Q: What is the target, and where does the binder sit on it?

A: It is a DUF732 domain-containing protein from Mycobacterium. The site spans two helical stretches and the short loop joining them.

Q: The target sequence is: MQPTAIAAAAALSTLLLASGVPSAHADSQDDAYLKALAEAGVTGYPIDKLVTVGHMVCAYKSAGAAPWQMQNGLMEYGIAPQDLDPMVSTAVSTYCP

The starting design, an 86-residue minibinder, is: SAEEMRKEILEFRKQVKEKLEEFEGNGGLPIKDQIAHYQEINRFIMRNAIRLLPLVGPETFELLLAVMKEIFAATDPIHKYLKANQ

Predicted structure:
């Protein structure tokens, strides 16, 4: 199964956004997020997993998740303890600043 | 379909309510056992939240967030209580 030409890279499987502009905004957000994670030393995860976590953190923070709820969910998703803080902070700063 | 996803989200909500009711019925257990039971419930919640989020469309996304808002509000005080008593 290949993504359409709209999703030219694996990191382009993003949700539709309120912007209405097809995928261009979402592509740059995911790239910025992944770059920031690499700079923070978060490695060893599939890209699809990282992007999913990033959007999940922002969505559930907007629903009122407390910090412990987000970290506990990430641990259940298989995120190592040392990566919890950088993943939450990077996701928030990138997807829901 | 949006109808099937709505049904799944509402079933998830129902299951969480049932699990929290069972948890409340076990308030006589040692605090360690209450914590373990609550952690199991939180695992169930987060596994389903993670599974459902990529599957929703625009209409069902708002429903999922409303359900999660209700769940987060219900579970945060329980967590704080258990932590204070461990």
């Amino acid at each position: 199964m290949q993504p359409t030409a709209i999703a030219a890279a694996a990191a382009l499987s993003t949700l539709l956004l309120a912007s209405g502009v097809p995928s261009a905004h979402a592509d740059s957000q995911d790239d910025a997020y992944l770059k920031a994670l690499a700079e923070a030393g978060v490695t060893g995860y599939p890209i699809d997993k990282l992007v999913t976590v990033g959007h999940m953190v922002c969505a559930y923070k907007s629903a009122g998740a407390a910090p412990w709820q987000m970290q506990n969910g990430l641990m259940e998703y298989g995120i190592a303890p040392q990566d919890l803080d950088p993943m939450v902070s990077t996701a928030v700063s990138t997807y829901c600043p | 379909s949006a109808e099937e996803m709505r049904k799944e989200i509402l079933e998830f909500r129902k299951q969480v309510k049932e699990k929290l009711e069972e948890f409340e019925g076990n308030g006589g257990l040692p605090i360690k056992d209450q914590i373990a039971h609550y952690q199991e419930i939180n695992r169930f919640i987060m596994r389903n939240a993670i599974r459902l989020l990529p599957l929703v469309g625009p209409e069902t996304f708002e429903l999922l967030l409303a359900v999660m808002k209700e769940i987060f509000a219900a579970t945060d005080p329980i967590h704080k209580y258990l932590k204070a008593n461990q």

How do they meet?

A: The complexes are computer models, and every binding outcome is predicted from them, not measured. Binder helices 2 and 3 cover a largely nonpolar target patch around Met56, Ala59, Tyr60 and Ala63, and also reach target Trp68, Gln69 and Glu76.

Q: In the first round, is the binder substitution Phe72→Thr expected to increase affinity?

A: No, a large decrease is expected. Phe72, on binder helix 3, lies against target Tyr60, Ala63, Gly64, Ala65 and Gln69. Small, polar threonine probably cannot cover that surface, and no reliable pose emerges. Substitutions carry forward only if they beat the running best, so the starting design stays.

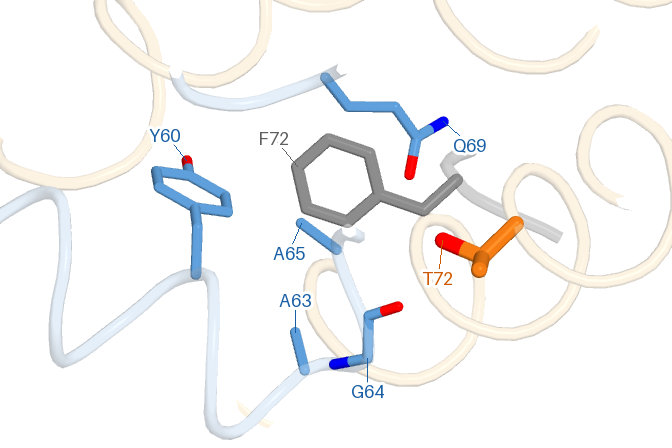
Binder Phe72→Thr, old side chain gray and new orange, with target Tyr60, Ala63 and Gln69 in blue. In every panel, a dashed line is a polar contact in that particular model; the text counts only contacts that most of the models share.

Q: Is binding better after Asn42→Arg, Phe72→Tyr and His79→Ser together?

A: It's predicted to be far worse. Binder Asn42 and His79 normally touch target Trp68, so that patch changes along with the Phe72 site. The variant cannot be placed confidently, and no single substitution can be blamed.

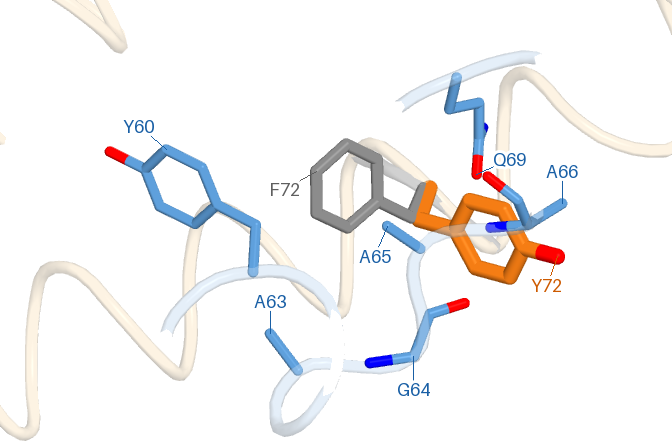
Binder Phe72→Tyr, overlaid on the earlier pose, near target Tyr60, Ala63 and Gln69.

Q: How does Thr75→Phe stack up against the running best?

A: Far behind in predicted binding, with no dependable pose. Thr75, on binder helix 3, hydrogen-bonds to target Gln69. A phenyl ring cannot make that bond and may crowd the spot.

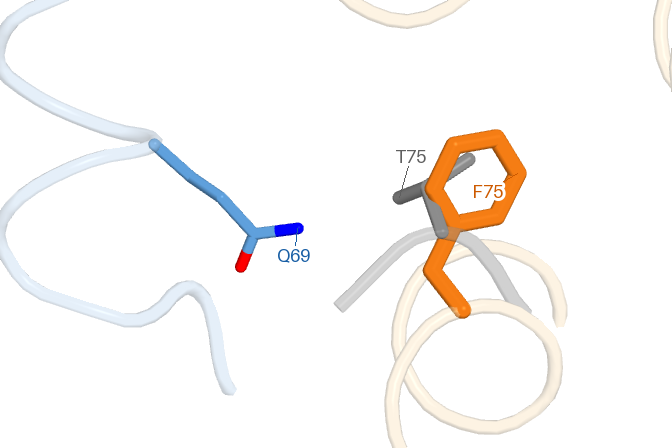
Binder Thr75→Phe beside target Gln69.

Q: Do Leu53→Val, Leu64→Phe and Lys69→Leu make this a better binder?

A: No, a much worse one is predicted. Binder Leu53 rests on target Met56, Ala59 and Tyr60, binder Leu64 grazes that tyrosine, and binder Lys69 meets target Ala63. The variant's placement is uncertain, and the effects cannot be separated.

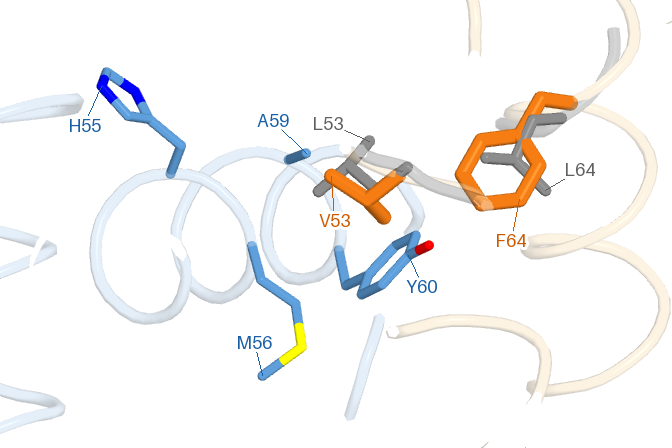
Binder Leu53→Val and Leu64→Phe, overlaid on the earlier pose, near target Met56, Ala59 and Tyr60.

Q: What does Phe72→Leu do to binding?

A: It sharply weakens predicted binding and leaves no convincing pose. Leucine is still hydrophobic, which suggests that the surface beside the target loop needs the ring's broad, flat shape too.

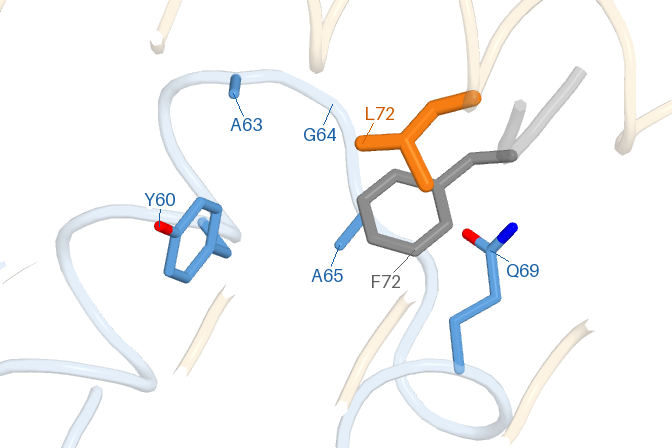
Binder Phe72→Leu with target Tyr60, Ala63 and Gln69.

Q: Would you expect Leu65→Pro to help the binder engage?

A: No, I'd expect it to hinder engagement severely. Binder Leu65 covers target Ala59 and Tyr60. Proline lacks a backbone amide hydrogen and probably distorts helix 3, and no trustworthy complex results.

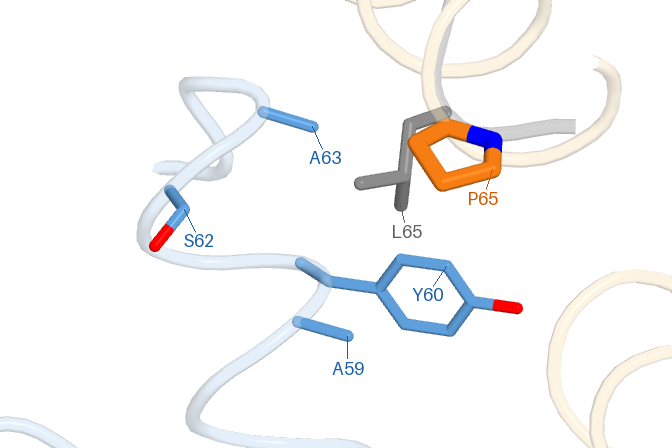
Binder Leu65→Pro near target Ala59, Tyr60 and Ala63.

Q: Is Arg43→Met expected to raise affinity?

A: No, a decrease is expected. On binder helix 2, methionine keeps arginine's contact with target Glu76 and adds target Asn72, but binder Leu65 loses target Ala59. Removing a positive charge beside glutamate may outweigh the added packing.

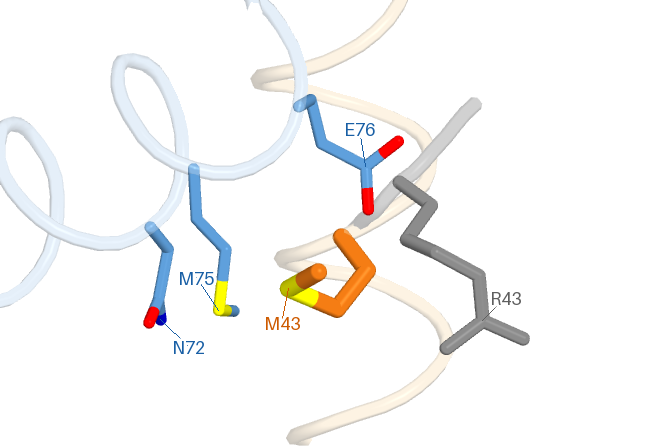
Binder Arg43→Met beside target Asn72 and Glu76.

Q: Is binding better after Phe72→Trp, or not?

A: It's much worse in the prediction, with no settled pose. Tryptophan is aromatic too, but its double ring is probably too large for the space phenylalanine fills against the target loop at Gly64 and Ala65.

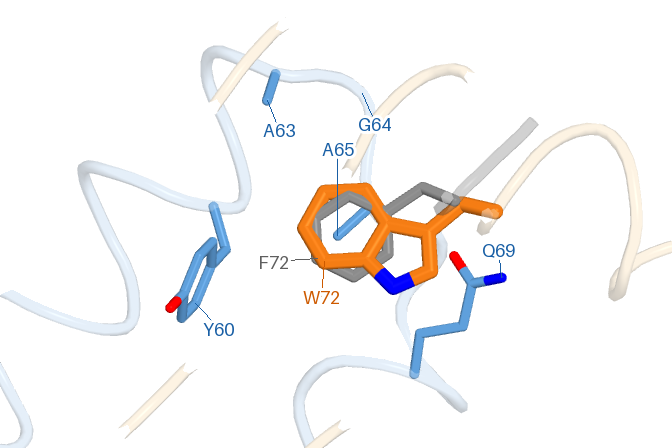
Binder Phe72→Trp with target Tyr60, Ala63 and Gln69.

Q: How does a variant with Tyr38→Val, Ile50→Tyr and Met68→Tyr compare with the running best?

A: It falls behind in modelled binding. Binder position 38 loses target Trp68. Binder Tyr50 retains target Met56 and Tyr77, and binder Tyr68 touches target Ala63 as well as Tyr60. However, binder Ala49, Leu53 and Leu65 lose interactions with target Tyr60, perhaps because the larger rings disturb the fit.

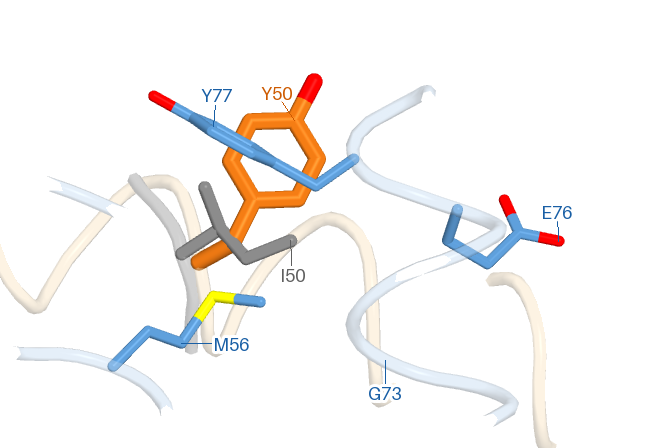
Binder Ile50→Tyr near target Met56, Glu76 and Tyr77.

Q: Does Leu53→Gly make this a better binder?

A: Yes, it is predicted to, and it becomes the running best. Glycine, on binder helix 2, gives up leucine's packing and only brushes target Met56 and Tyr60. Elsewhere, binder Asn42 gains a hydrogen bond to target Gln69, binder Met46 reaches that same glutamine, and binder Arg47 settles against target Glu76. Binder Phe72 loses target Tyr60, though, and binder Asp76 loses its hydrogen bond to target Trp68. Removing bulk may let the helices sit differently, but the contacts don't clearly explain the gain.

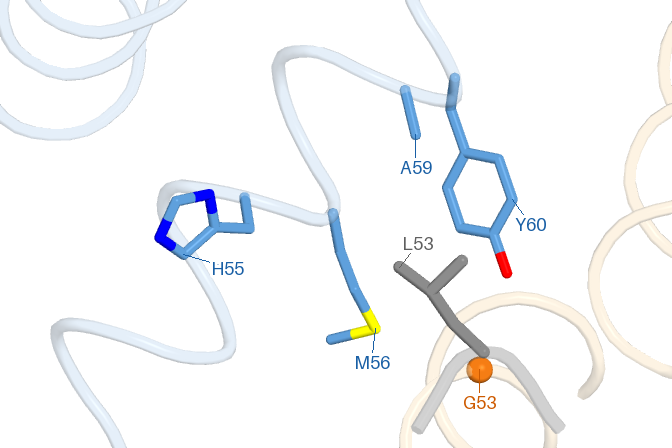
Binder Leu53→Gly near target Met56, Ala59 and Tyr60.

Q: With Gly53 in place, what does Phe72→Ser do to binding?

A: It greatly weakens predicted binding. In the running best, binder Phe72 still covers target Ala63, Gly64, Ala65 and Gln69. Serine is probably too small and polar to stand in for it, and the variant has no credible placement.

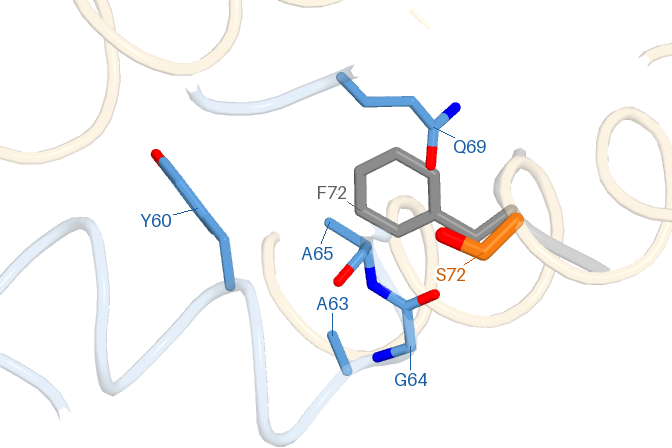
Binder Phe72→Ser with target Ala63, Gly64, Ala65 and Gln69.

Q: Would you expect Asn42→His to help engagement?

A: No, I'd expect it to hinder. Asn42, on binder helix 2, touches target Trp68 and hydrogen-bonds to target Gln69. Histidine does both and also reaches target Asn72, but binder Tyr38 loses its packing against target Trp68. The larger side chain may be gaining contact at its neighbor's expense.

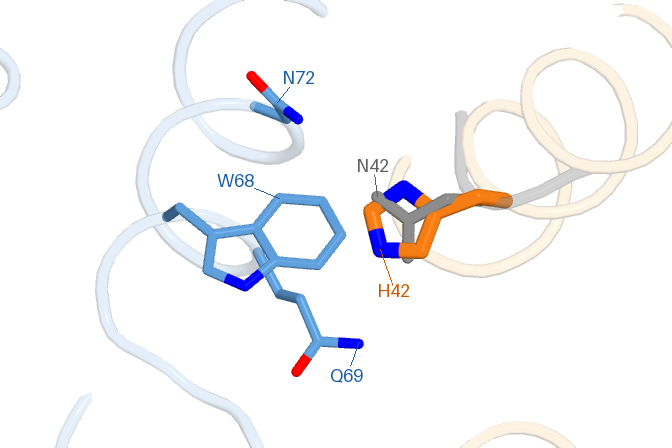
Binder Asn42→His beside target Trp68, Gln69 and Asn72.

Q: Is Asn42→Ala expected to increase affinity?

A: No, a decrease is expected. Alanine still touches target Trp68 but cannot hydrogen-bond to target Gln69. Taken with histidine, this suggests the position suits a side chain that is both compact and polar.

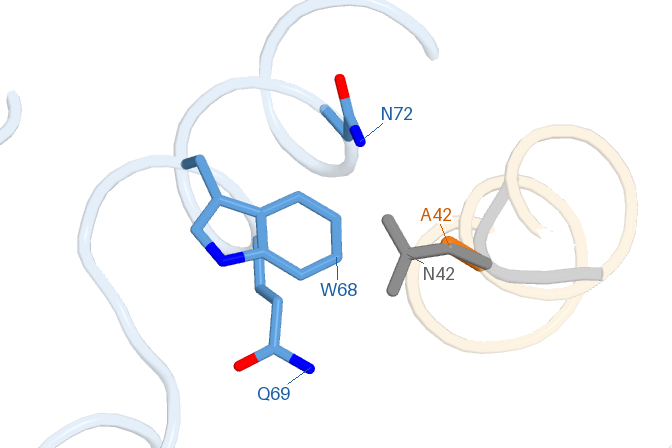
Binder Asn42→Ala beside target Trp68, Gln69 and Asn72.

Q: Is binding better after Pro54→Leu?

A: Better, yes, in the prediction, so Leu54 joins Gly53 in the running best. Proline, on binder helix 2, meets only target Thr52, whereas leucine also reaches target Met56 and Tyr77. Binder Phe61 gains target Tyr60, while binder Met46 loses target Gly73. The longer nonpolar side chain probably covers this hydrophobic edge more fully, and it may suit the helix better too.

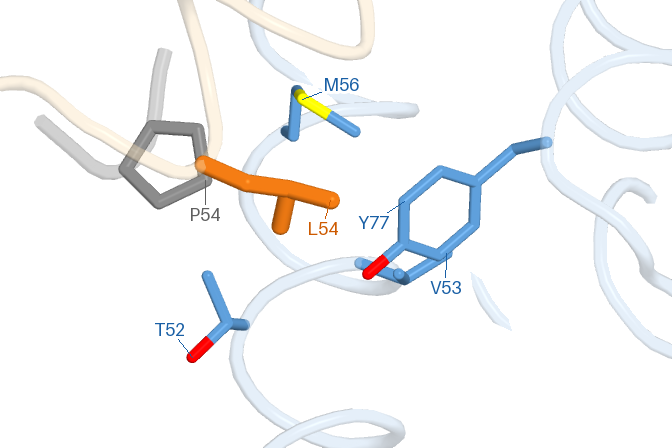
Binder Pro54→Leu near target Thr52, Met56 and Tyr77.

Q: How do Tyr38→Phe, Arg47→Val and Leu54→Arg together stack up against the running best?

A: Behind it in predicted binding. Binder Phe38 rests against target Trp68, which tyrosine only grazes at this stage. Binder Val47 touches target Glu76 but cannot form arginine's salt bridge. Binder Arg54 keeps target Met56 and Tyr77 and hydrogen-bonds to the latter, but loses target Thr52. The missing salt bridge is a plausible cost, though this round doesn't isolate it.

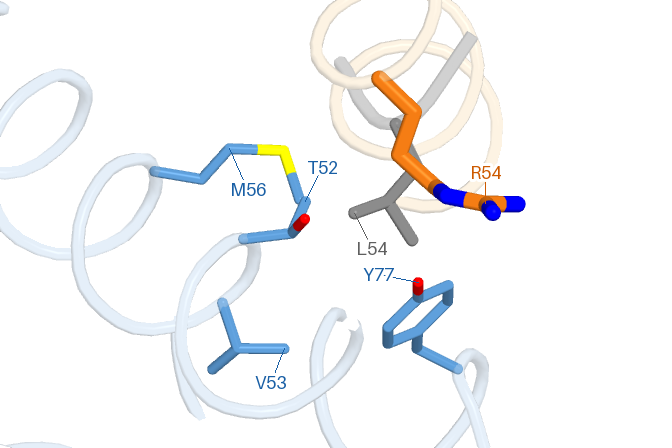
Binder Leu54→Arg near target Thr52, Met56 and Tyr77.

Q: Do Arg47→Glu, Leu64→Ile and Phe72→Tyr make a better binder?

A: No, a far worse one is predicted, without a reliable pose. Binder Glu47 would put a negative charge beside target Glu76, and binder Tyr72 would add a hydroxyl where the ring meets the target loop. Either could hurt. Binder Leu64 makes little contact to begin with, but its replacement cannot be ruled out as a cause.

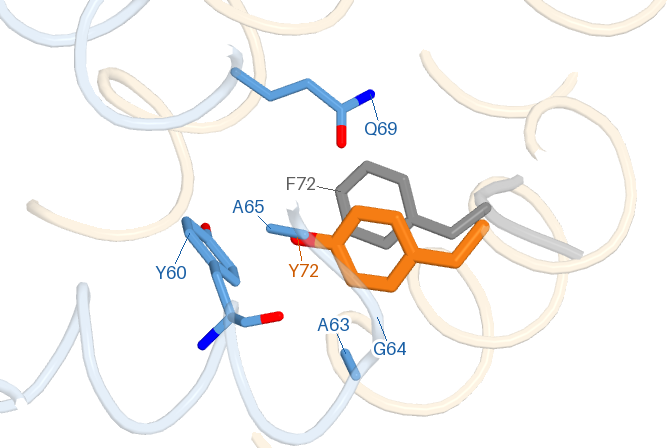
Binder Phe72→Tyr, overlaid on the earlier pose, near target Ala63, Gly64 and Ala65.

Q: What does His79→Tyr do to binding?

A: Nothing notable; predicted binding holds steady, and the running best keeps histidine. On binder helix 3, either ring lies against target Trp68, so the two seem to do much the same job.

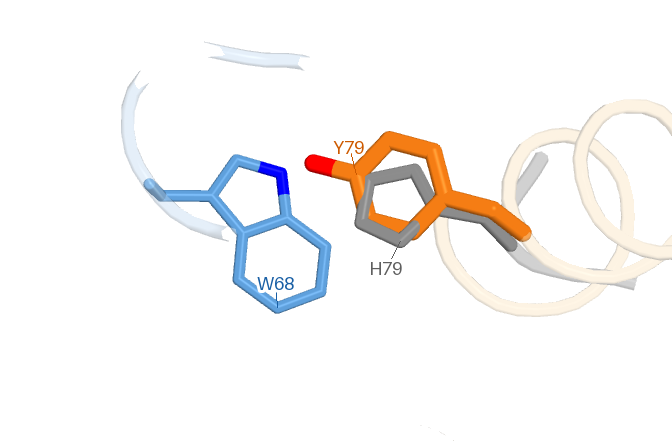
Binder His79→Tyr beside target Trp68.

Q: Would you expect Tyr38→Phe, Gly53→Leu and His79→Tyr together to help engagement?

A: Yes, they are expected to help, and all three carry forward. Binder position 38 goes from grazing target Trp68 to resting against it, and binder Tyr79 keeps its contact with that tryptophan. The restored binder Leu53 covers target Ala59 and Tyr60. The pose shifts, and binder Met46 gains target Asn72, Gly73 and Glu76 while leaving target Met70. Binder Asn42 loses its hydrogen bond to target Gln69, and binder Arg43 loses target Glu76. No one substitution can take the credit, but the value of bulk at position 53 may depend on the surrounding residues.

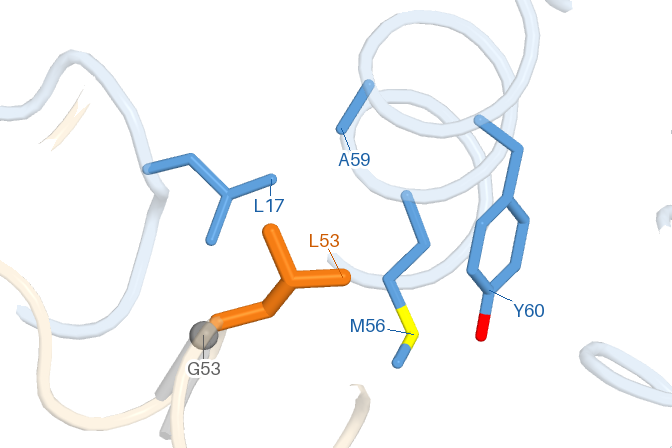
Binder Gly53→Leu, with the old binder overlaid on the new pose, near target Met56, Ala59 and Tyr60.

Q: Are Asn42→Trp, Leu65→Ala and Lys69→Tyr expected to increase affinity?

A: No, a large decrease is expected. Binder Trp42 reaches target Gln69 and Asn72 as well as Trp68. But binder Ala65 loses target Ala59, and both it and binder Tyr69 only skim target Ala63. The pose shifts, taking binder Met46 off target Gln69 and Asn72. The tryptophan may displace that methionine while helix 3 loosens its hold, though the effects cannot be separated.

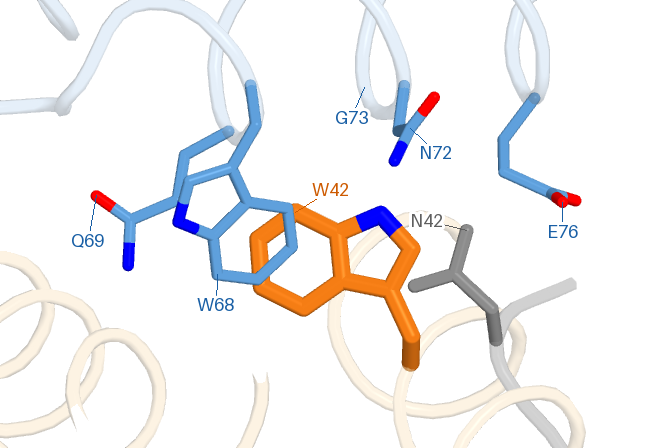
Binder Asn42→Trp near target Trp68, Gln69 and Asn72.

Q: Which design comes out best overall?

A: The one that differs from the start by Tyr38→Phe, Pro54→Leu and His79→Tyr, with position 53 back at leucine. Its predicted binding is far better than the start's, and its interface is modelled with confidence. Its sequence is: SAEEMRKEILEFRKQVKEKLEEFEGNGGLPIKDQIAHFQEINRFIMRNAIRLLLLVGPETFELLLAVMKEIFAATDPIYKYLKANQ

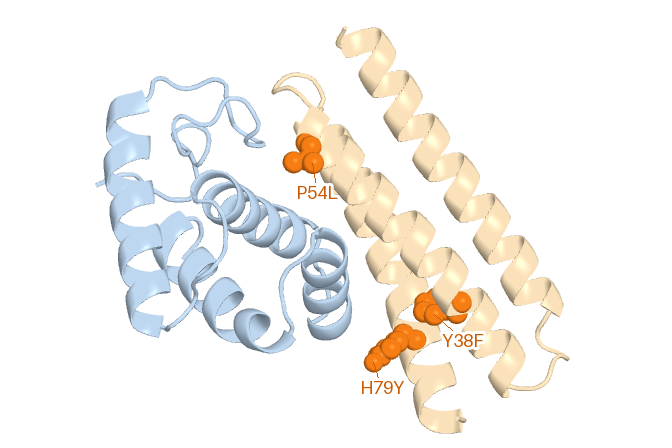
The whole final complex, target pale blue and binder pale orange, with the side chains that differ from the start as orange spheres.

Q: So what does this target want from a binder?

A: The predictions favor phenylalanine at binder position 72, against the target loop and Gln69. Threonine, serine, leucine and tryptophan each fare far worse there, as do both combinations containing tyrosine. They also favor nonpolar side chains at binder positions 50, 61, 65 and 68 over the target patch of Met56, Ala59, Tyr60 and Ala63, with binder Met46 lying along the other target helix. Binder position 53 can take leucine or glycine, apparently depending on context. Leucine is preferred to proline at binder position 54, although it is not among the main contacts in the final pose.

Around target Trp68, the favored design has aromatic rings at binder positions 38 and 79 and a compact asparagine at 42. Its polar links join binder Arg47 to target Glu76, binder Thr75 to target Gln69, and binder Asp76 to target Trp68. The predictions argue against proline at binder position 65, a bulky ring at 75, and removing positive charge near target Glu76. Nor do they reliably reward a larger side chain whose new contacts cost its neighbors theirs.